User: Which surface of this bacterial Pleckstrin homology domain-containing protein does the 75-residue minibinder cover?

Target: MIDFKDSRFIITDKKSNTNVHKNIQAMLNDEERVVEFYVSEKFPVPSEILFTTKRIIICTYEDPELPIFSFLPYSKFIAFSVKNFNQDELENELELYSYYINKMSFEFPGRYDLSLIAKLIGNAIG

Starting binder: MSKHEREVREAAEDFKAAAQNVGNAGAALELAIELVEESATSSSMKQLIEHIDNFEEAIENKEKAAQELKKKIGQ

Predicted starting complex, target first:
Amino acid sequence: MIDFKDSRFIITDKKSNTNVHKNIQAMLNDEERVVEFYVSEKFPVPSEILFTTKRIIICTYEDPELPIFSFLPYSKFIAFSVKNFNQDELENELELYSYYINKMSFEFPGRYDLSLIAKLIGNAIG
Amino acid sequence: MSKHEREVREAAEDFKAAAQNVGNAGAALELAIELVEESATSSSMKQLIEHIDNFEEAIENKEKAAQELKKKIGQ
Repeated sequence: MIDFKDSRFIITDKKSNTNVHKNIQAMLNDEERVVEFYVSEKFPVPSEILFTTKRIIICTYEDPELPIFSFLPYSKFIAFSVKNFNQDELENELELYSYYINKMSFEFPGRYDLSLIAKLIGNAIG
Repeated sequence: MSKHEREVREAAEDFKAAAQNVGNAGAALELAIELVEESATSSSMKQLIEHIDNFEEAIENKEKAAQELKKKIGQ
């Protein structure tokens, strides 16, 4: 089971939010929607990261057949920061801060514009 | 459970998933619209077009799943 304290996820790919697994859809609240859907192929473990209207859902595949689902409500974060350069040769970054996790970061290829995630999280926190 | 009943249940589950995906695409589209309302840049307008396209595709997929469900019921 992964420890999220001072954690870092390296995003390698993006999936369509219209292609969400049925088992994840079944765990969402009635009005909860998946906005963005990302993949980390290796670091720290193979994982799928979903940004919903209420929380981050992280599916970790330490065992490829037995995923672990972690639910991180936006309301439990104190602050966030975004590095949004939007240049292929640079990386974009989202950092989320909370009392217990301290810092959680997601590194994105520079082609992934983070403005929509920033809007989503900003609406939820503040 | 008969083959007919199983096929209908599977098609109904597929339709439900497609309808949920329209909801996901709609939520992202609403946020993209809000970004343009706050600041209409080339980047925000490009994102809005992409989310409109994604939403239209999700609707098309839901319509296809609905037709498949109707077909299975009528067999």

Advisor: Its two helices cover the target's N17–T18 loop, helical residues K22 and Q25, the R33–V35 stretch, and D113 through L120. All structures and effects here are computed predictions and may not reflect real binding.

User: How does mutating the binder with N24M+A58V change affinity?

Advisor: It probably lowers it sharply. N24, on helix 1, hydrogen-bonds to the backbone of target N17 and V34, which methionine's side chain cannot replicate. A58, on helix 2, rests against target T18. The variant cannot be placed reliably, and either mutation could be responsible.

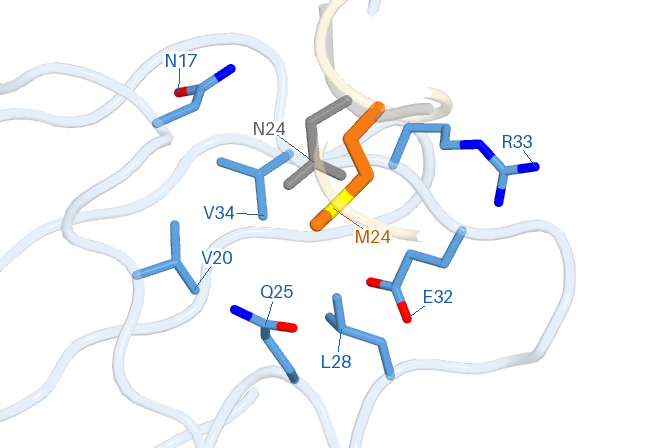
N24M near target N17 and V34, with the old side chain gray, the new orange and target residues blue. These views use one predicted model apiece and draw its polar contacts as dashes; the text goes by what most predictions agree on, which may be fewer bonds.

User: Does A27Y+Q47R disrupt association?

Advisor: Yes, predicted association weakens. A27 lies against target R33, and Q47 hydrogen-bonds to target D113. Arginine might seem suited to aspartate, but no dependable structure emerges to explain the loss.

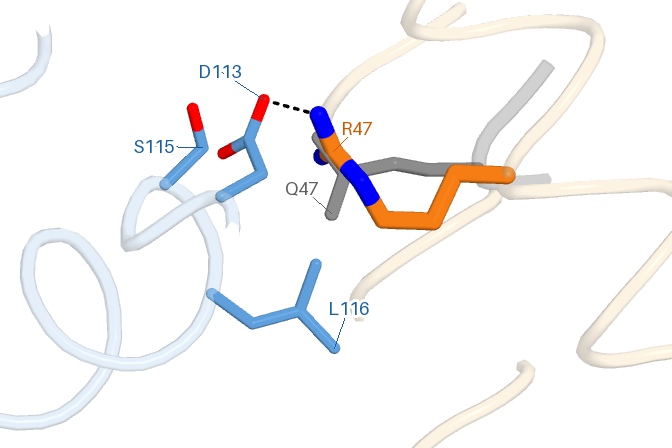
Q47R near target D113, S115 and L116.

User: Should A28I+A58K bind worse than the incumbent?

Advisor: Yes, it is expected to be far worse. The alanines touch target V35 and T18, respectively. Larger side chains may crowd them, though the new arrangement is uncertain.

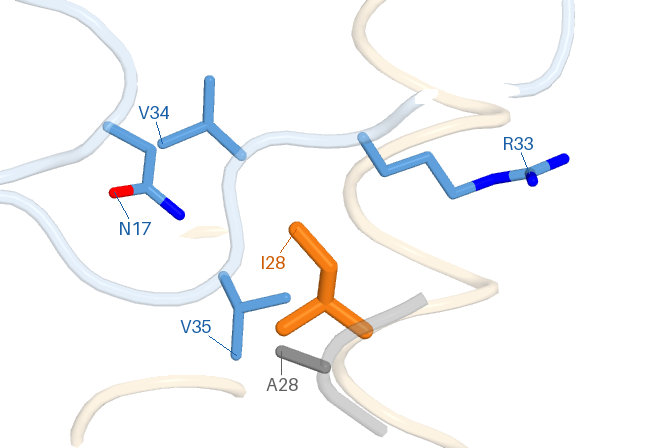
A28I near target N17, V34 and V35.

User: Is A25S+A27H predicted to bind more strongly?

Advisor: No, more weakly. A25 grazes target N17 and T18, while A27 meets target R33. Both become larger and more polar, but without a trustworthy model the cause stays open.

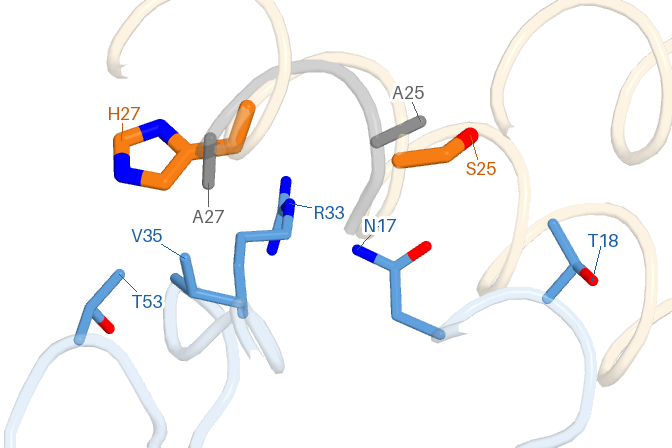
A25S+A27H near target N17, T18 and R33.

User: What does E38R do to affinity?

Advisor: It probably lowers it greatly. E38 forms a salt bridge with target K119. No reliable pose remains, plausibly because the mutation turns attraction into repulsion.

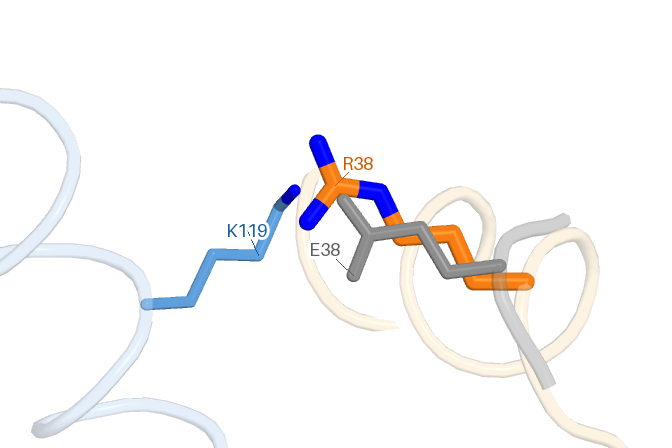
E38R near target K119.

User: Does A17N+S43R disrupt association?

Advisor: No, predicted association improves, making this the incumbent. Binder N17 keeps alanine's contact with target K22 and adds a hydrogen bond to target Q25. On helix 2, R43 replaces serine's hydrogen bond to target D113 with a salt bridge and reaches target N86. Either could help.

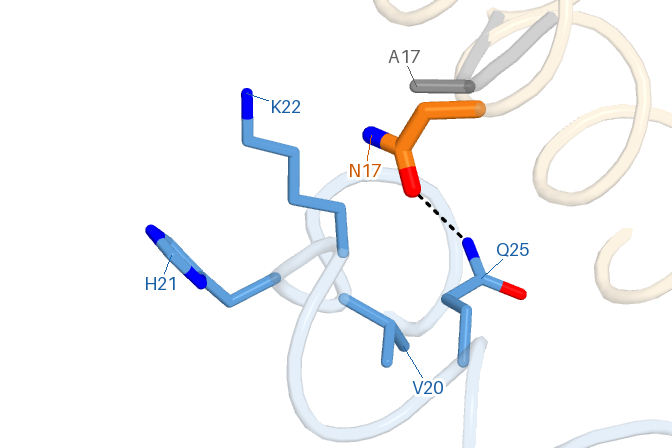
A17N near target K22 and Q25.

User: Should N17A+R43S+E60R bind worse than the incumbent?

Advisor: Yes, the prediction is worse. The reversions give up the bonds to target Q25 and D113. Position 60 has no lasting target contact either way, so those losses are the likelier cause.

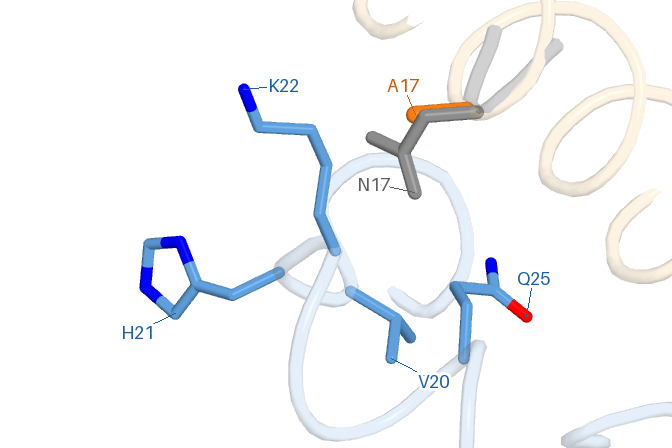
N17A near target K22 and Q25.

User: Is D14G+A27E predicted to bind more strongly?

Advisor: No, more weakly. G14 loses aspartate's light contact with target K22. E27 still meets target R33 and adds T53, without a salt bridge, while binder L31 shifts from target L120 toward K119. Glycine may also destabilize helix 1.

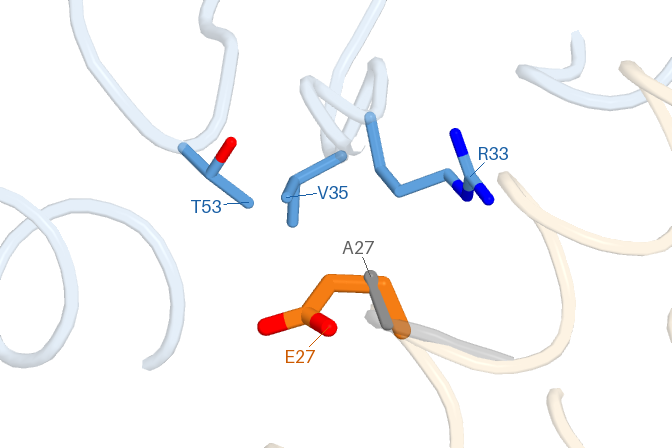
A27E near target R33 and T53.

User: How does H51R change affinity?

Advisor: It probably raises it, and becomes the incumbent. Histidine only brushes target L116. Arginine lies against it and forms a salt bridge with target E36. That reach apparently outweighs the nearby positive charge of target K14 and the loss of binder R43's salt bridge.

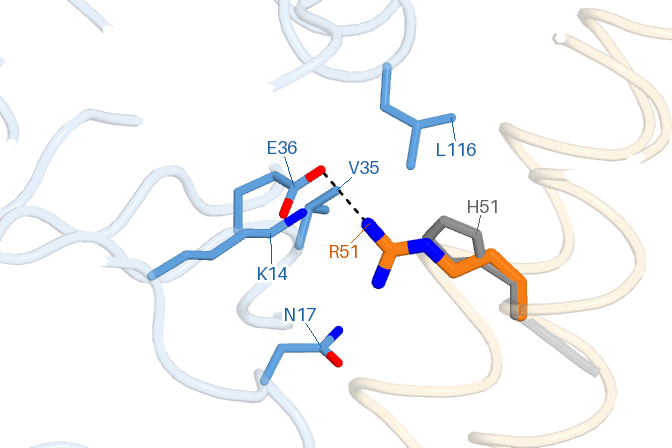
H51R near target K14, E36 and L116.

User: Does Q20N+L35I+Q47I+A58P disrupt association?

Advisor: No, the model favors it, and all four carry forward. Binder N20 trades contact with target Q25 for a hydrogen bond to R33. I47 gives up a hydrogen bond to target D113 but sits against it and L116, a suitably nonpolar neighbor. I35 and P58 keep their predecessors' partners, and binder R43 regains its salt bridge. No single mutation can be credited.

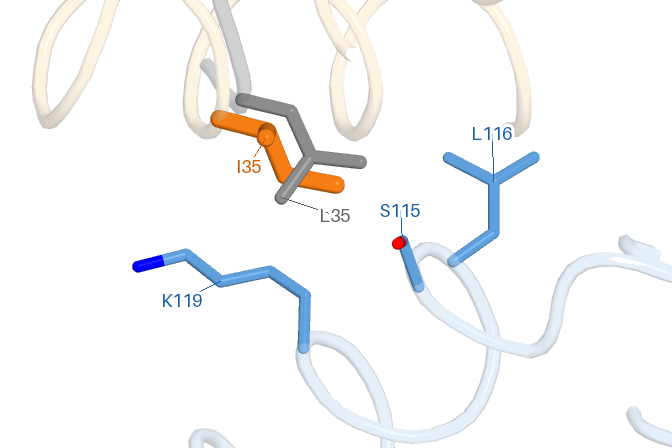
L35I near target S115, L116 and K119.

User: Should E13Y+A25H+A27M+E34S bind worse than the incumbent?

Advisor: Yes, far worse in the prediction, with no settled pose. E34 touches target K119 and hydrogen-bonds to N123, probably beyond serine's reach. The other mutations add bulk near target K22, T18 and R33.

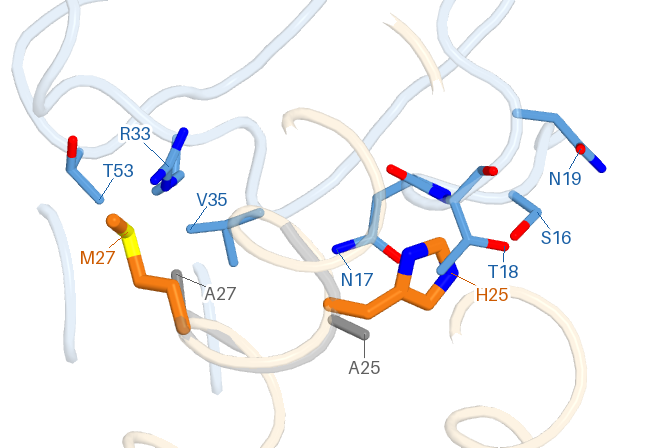
A25H+A27M laid onto the earlier design's pose, near target N17, T18 and R33.

User: Is N17D+A25P+A28S+N54F predicted to bind more strongly?

Advisor: No, much more weakly. D17 gains a salt bridge to target K22, and S28 hydrogen-bonds to target N17 and V35. However, F54 loses asparagine's bond to target N17, and binder N20 and N21 lose bonds too. Proline may distort helix 1.

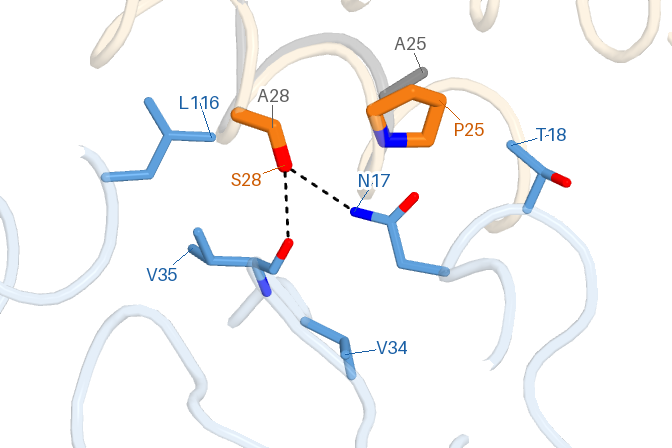
A25P+A28S near target N17, T18 and V35.

User: How does N24G+P58S change affinity?

Advisor: It probably lowers it drastically, leaving no credible complex. Glycine removes the side chain that bonds to target N17 and V34, and serine replaces the ring against target T18. As in the first round, both positions change together, so neither is isolated.

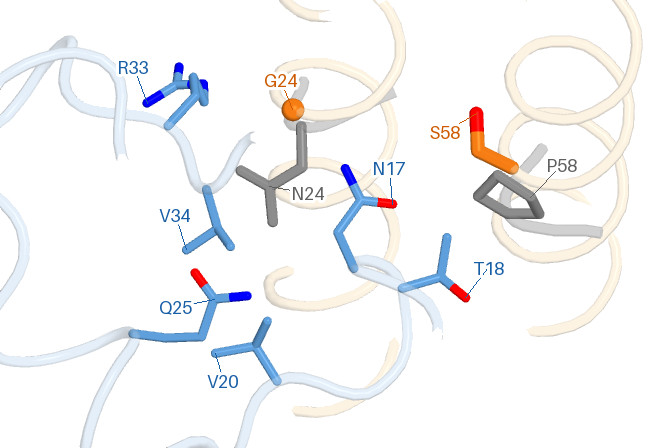
N24G+P58S near target N17, T18 and V34.

User: Does N21D+I35Q+E57S disrupt association?

Advisor: Yes, modelled association weakens. D21 loses hydrogen bonds to target Q25 and the backbone of T18 and V20, perhaps because aspartate lacks asparagine's donor group. Q35 swaps packing against target S115, L116 and K119 for a hydrogen bond to S115. Position 57 stays off the interface.

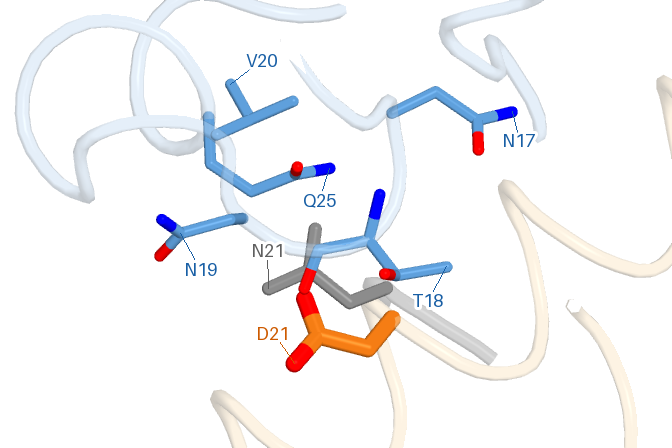
N21D near target T18, V20 and Q25.

User: Should N21F+A28P+I47N bind worse than the incumbent?

Advisor: Yes, it is predicted to. F21 covers target T18–V20 but cannot make asparagine's hydrogen bonds. N47 bonds to target D113 while leaving L116. P28 settles against target V35 and L116, yet may strain its helix.

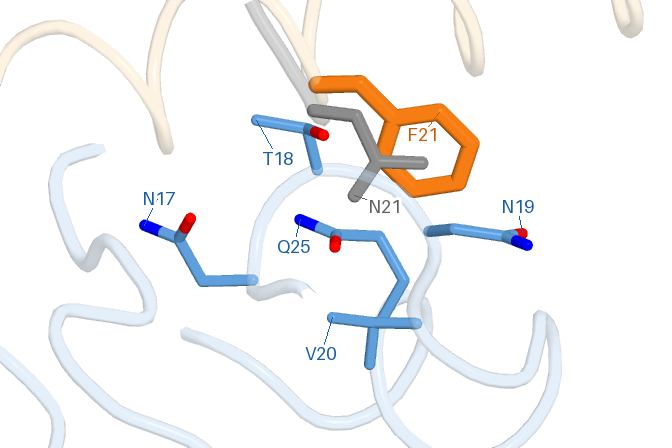
N21F near target T18, N19 and V20.

User: Is N24H predicted to bind more strongly?

Advisor: No, it appears comparable, so the incumbent stays. Histidine keeps the hydrogen bond to target V34's backbone and adds one to Q25, while binder D14, N17 and N20 lose polar contacts. A polar ring seems able to stand in here.

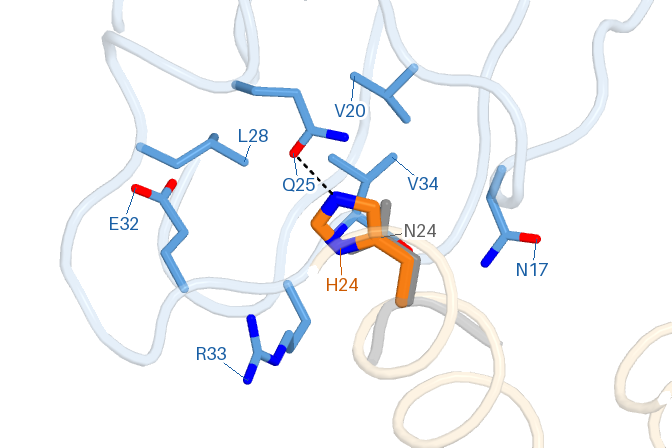
N24H near target N17, Q25 and V34.

User: What do E13Q+E38I+R51F do to affinity?

Advisor: They probably cut it severely, and the pose becomes unreliable. E13 only skims target K22, but E38 and R51 form salt bridges with target K119 and E36, which nonpolar replacements cannot supply.

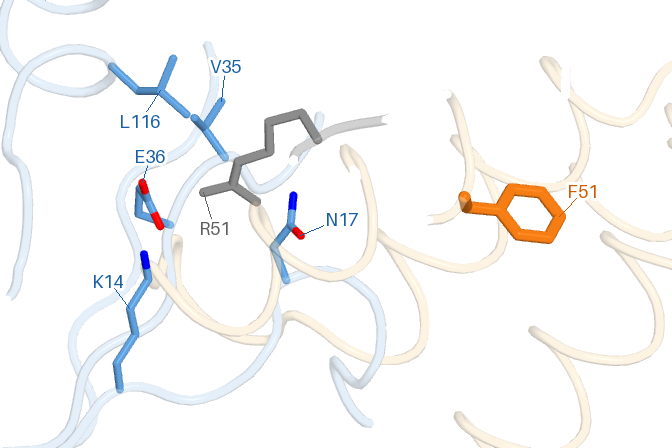
R51F laid onto the earlier design's pose, near target K14, E36 and L116.

User: Does N21Q+M45L+K62V disrupt association?

Advisor: No, predicted association improves, giving a new incumbent. Q21 keeps hydrogen bonds to target V20 and Q25 and moves another from the backbone of T18 to N19. Binder N24 also bonds to target Q25. Positions 45 and 62 make no persistent target contact but could contribute through the binder's fold.

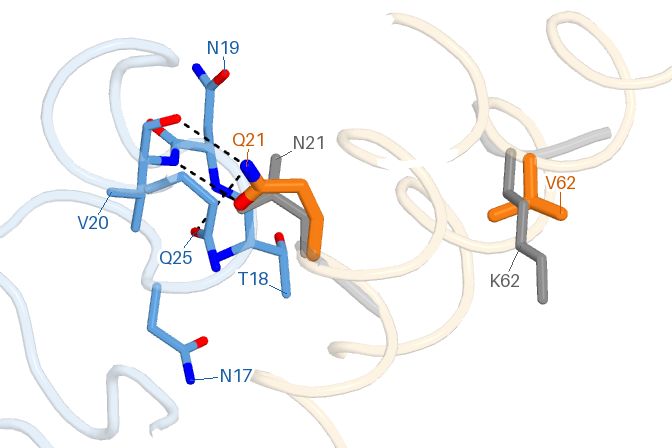
N21Q+K62V, with target T18, N19, V20 and Q25.

User: Should A28G bind worse than the incumbent?

Advisor: No, it is expected to bind about the same, and is not kept. Alanine only grazes target N17, V35 and L116, and glycine just L116, so the methyl group seems dispensable.

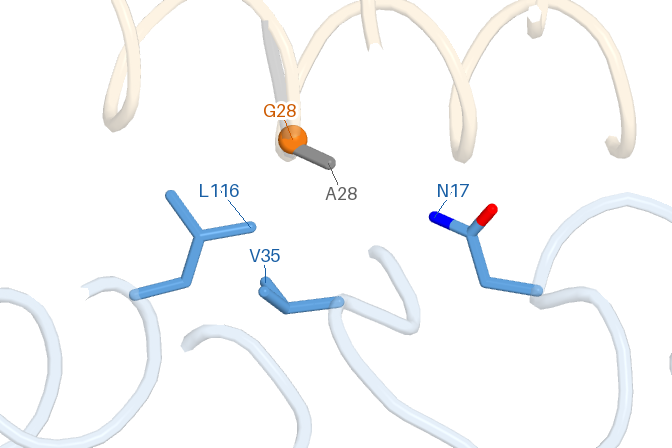
A28G near target N17, V35 and L116.

User: Which design is best overall, and what does this target want?

Advisor: The best carries A17N+Q20N+N21Q+L35I+S43R+M45L+Q47I+H51R+A58P+K62V. It has a confidently modelled interface and is predicted to bind far better than the start.

Best binder: MSKHEREVREAAEDFKNAANQVGNAGAALELAIEIVEESATSRSLKILIERIDNFEEPIENVEKAAQELKKKIGQ

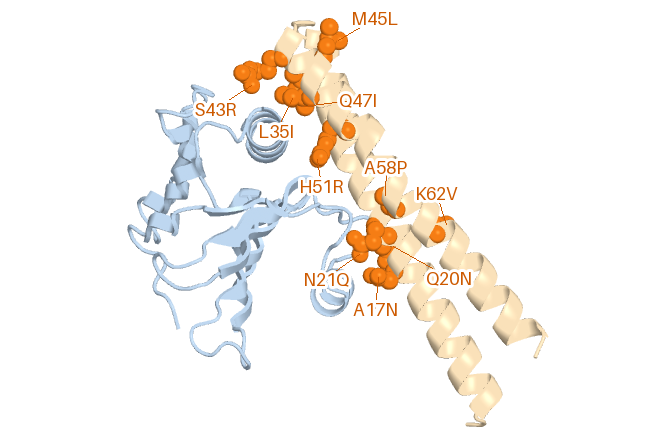
The whole final complex, with the target pale blue, the binder pale orange and side chains that differ from the start as orange spheres.

The predictions favor hydrogen-bonding side chains along target N17–Q25 and V34: glutamine at binder position 21, asparagine or histidine at 24, and asparagine at 54. They favor nonpolar residues at binder 31, 35 and 47, covering target V35, L116 and L120. Around these, they favor acidic residues at binder 14 and 38, facing target K22 and K119, and arginine at 43 and 51, near target D113 and L116.

They disfavor a positive charge at binder 38 and, more tentatively, larger residues at 25, 27 and 28, proline within helix 1, or losing the hydrogen-bond donor at 21. Only E38R, H51R, N24H and A28G are tested alone, so the other preferences rest on combined mutations and modelled contacts.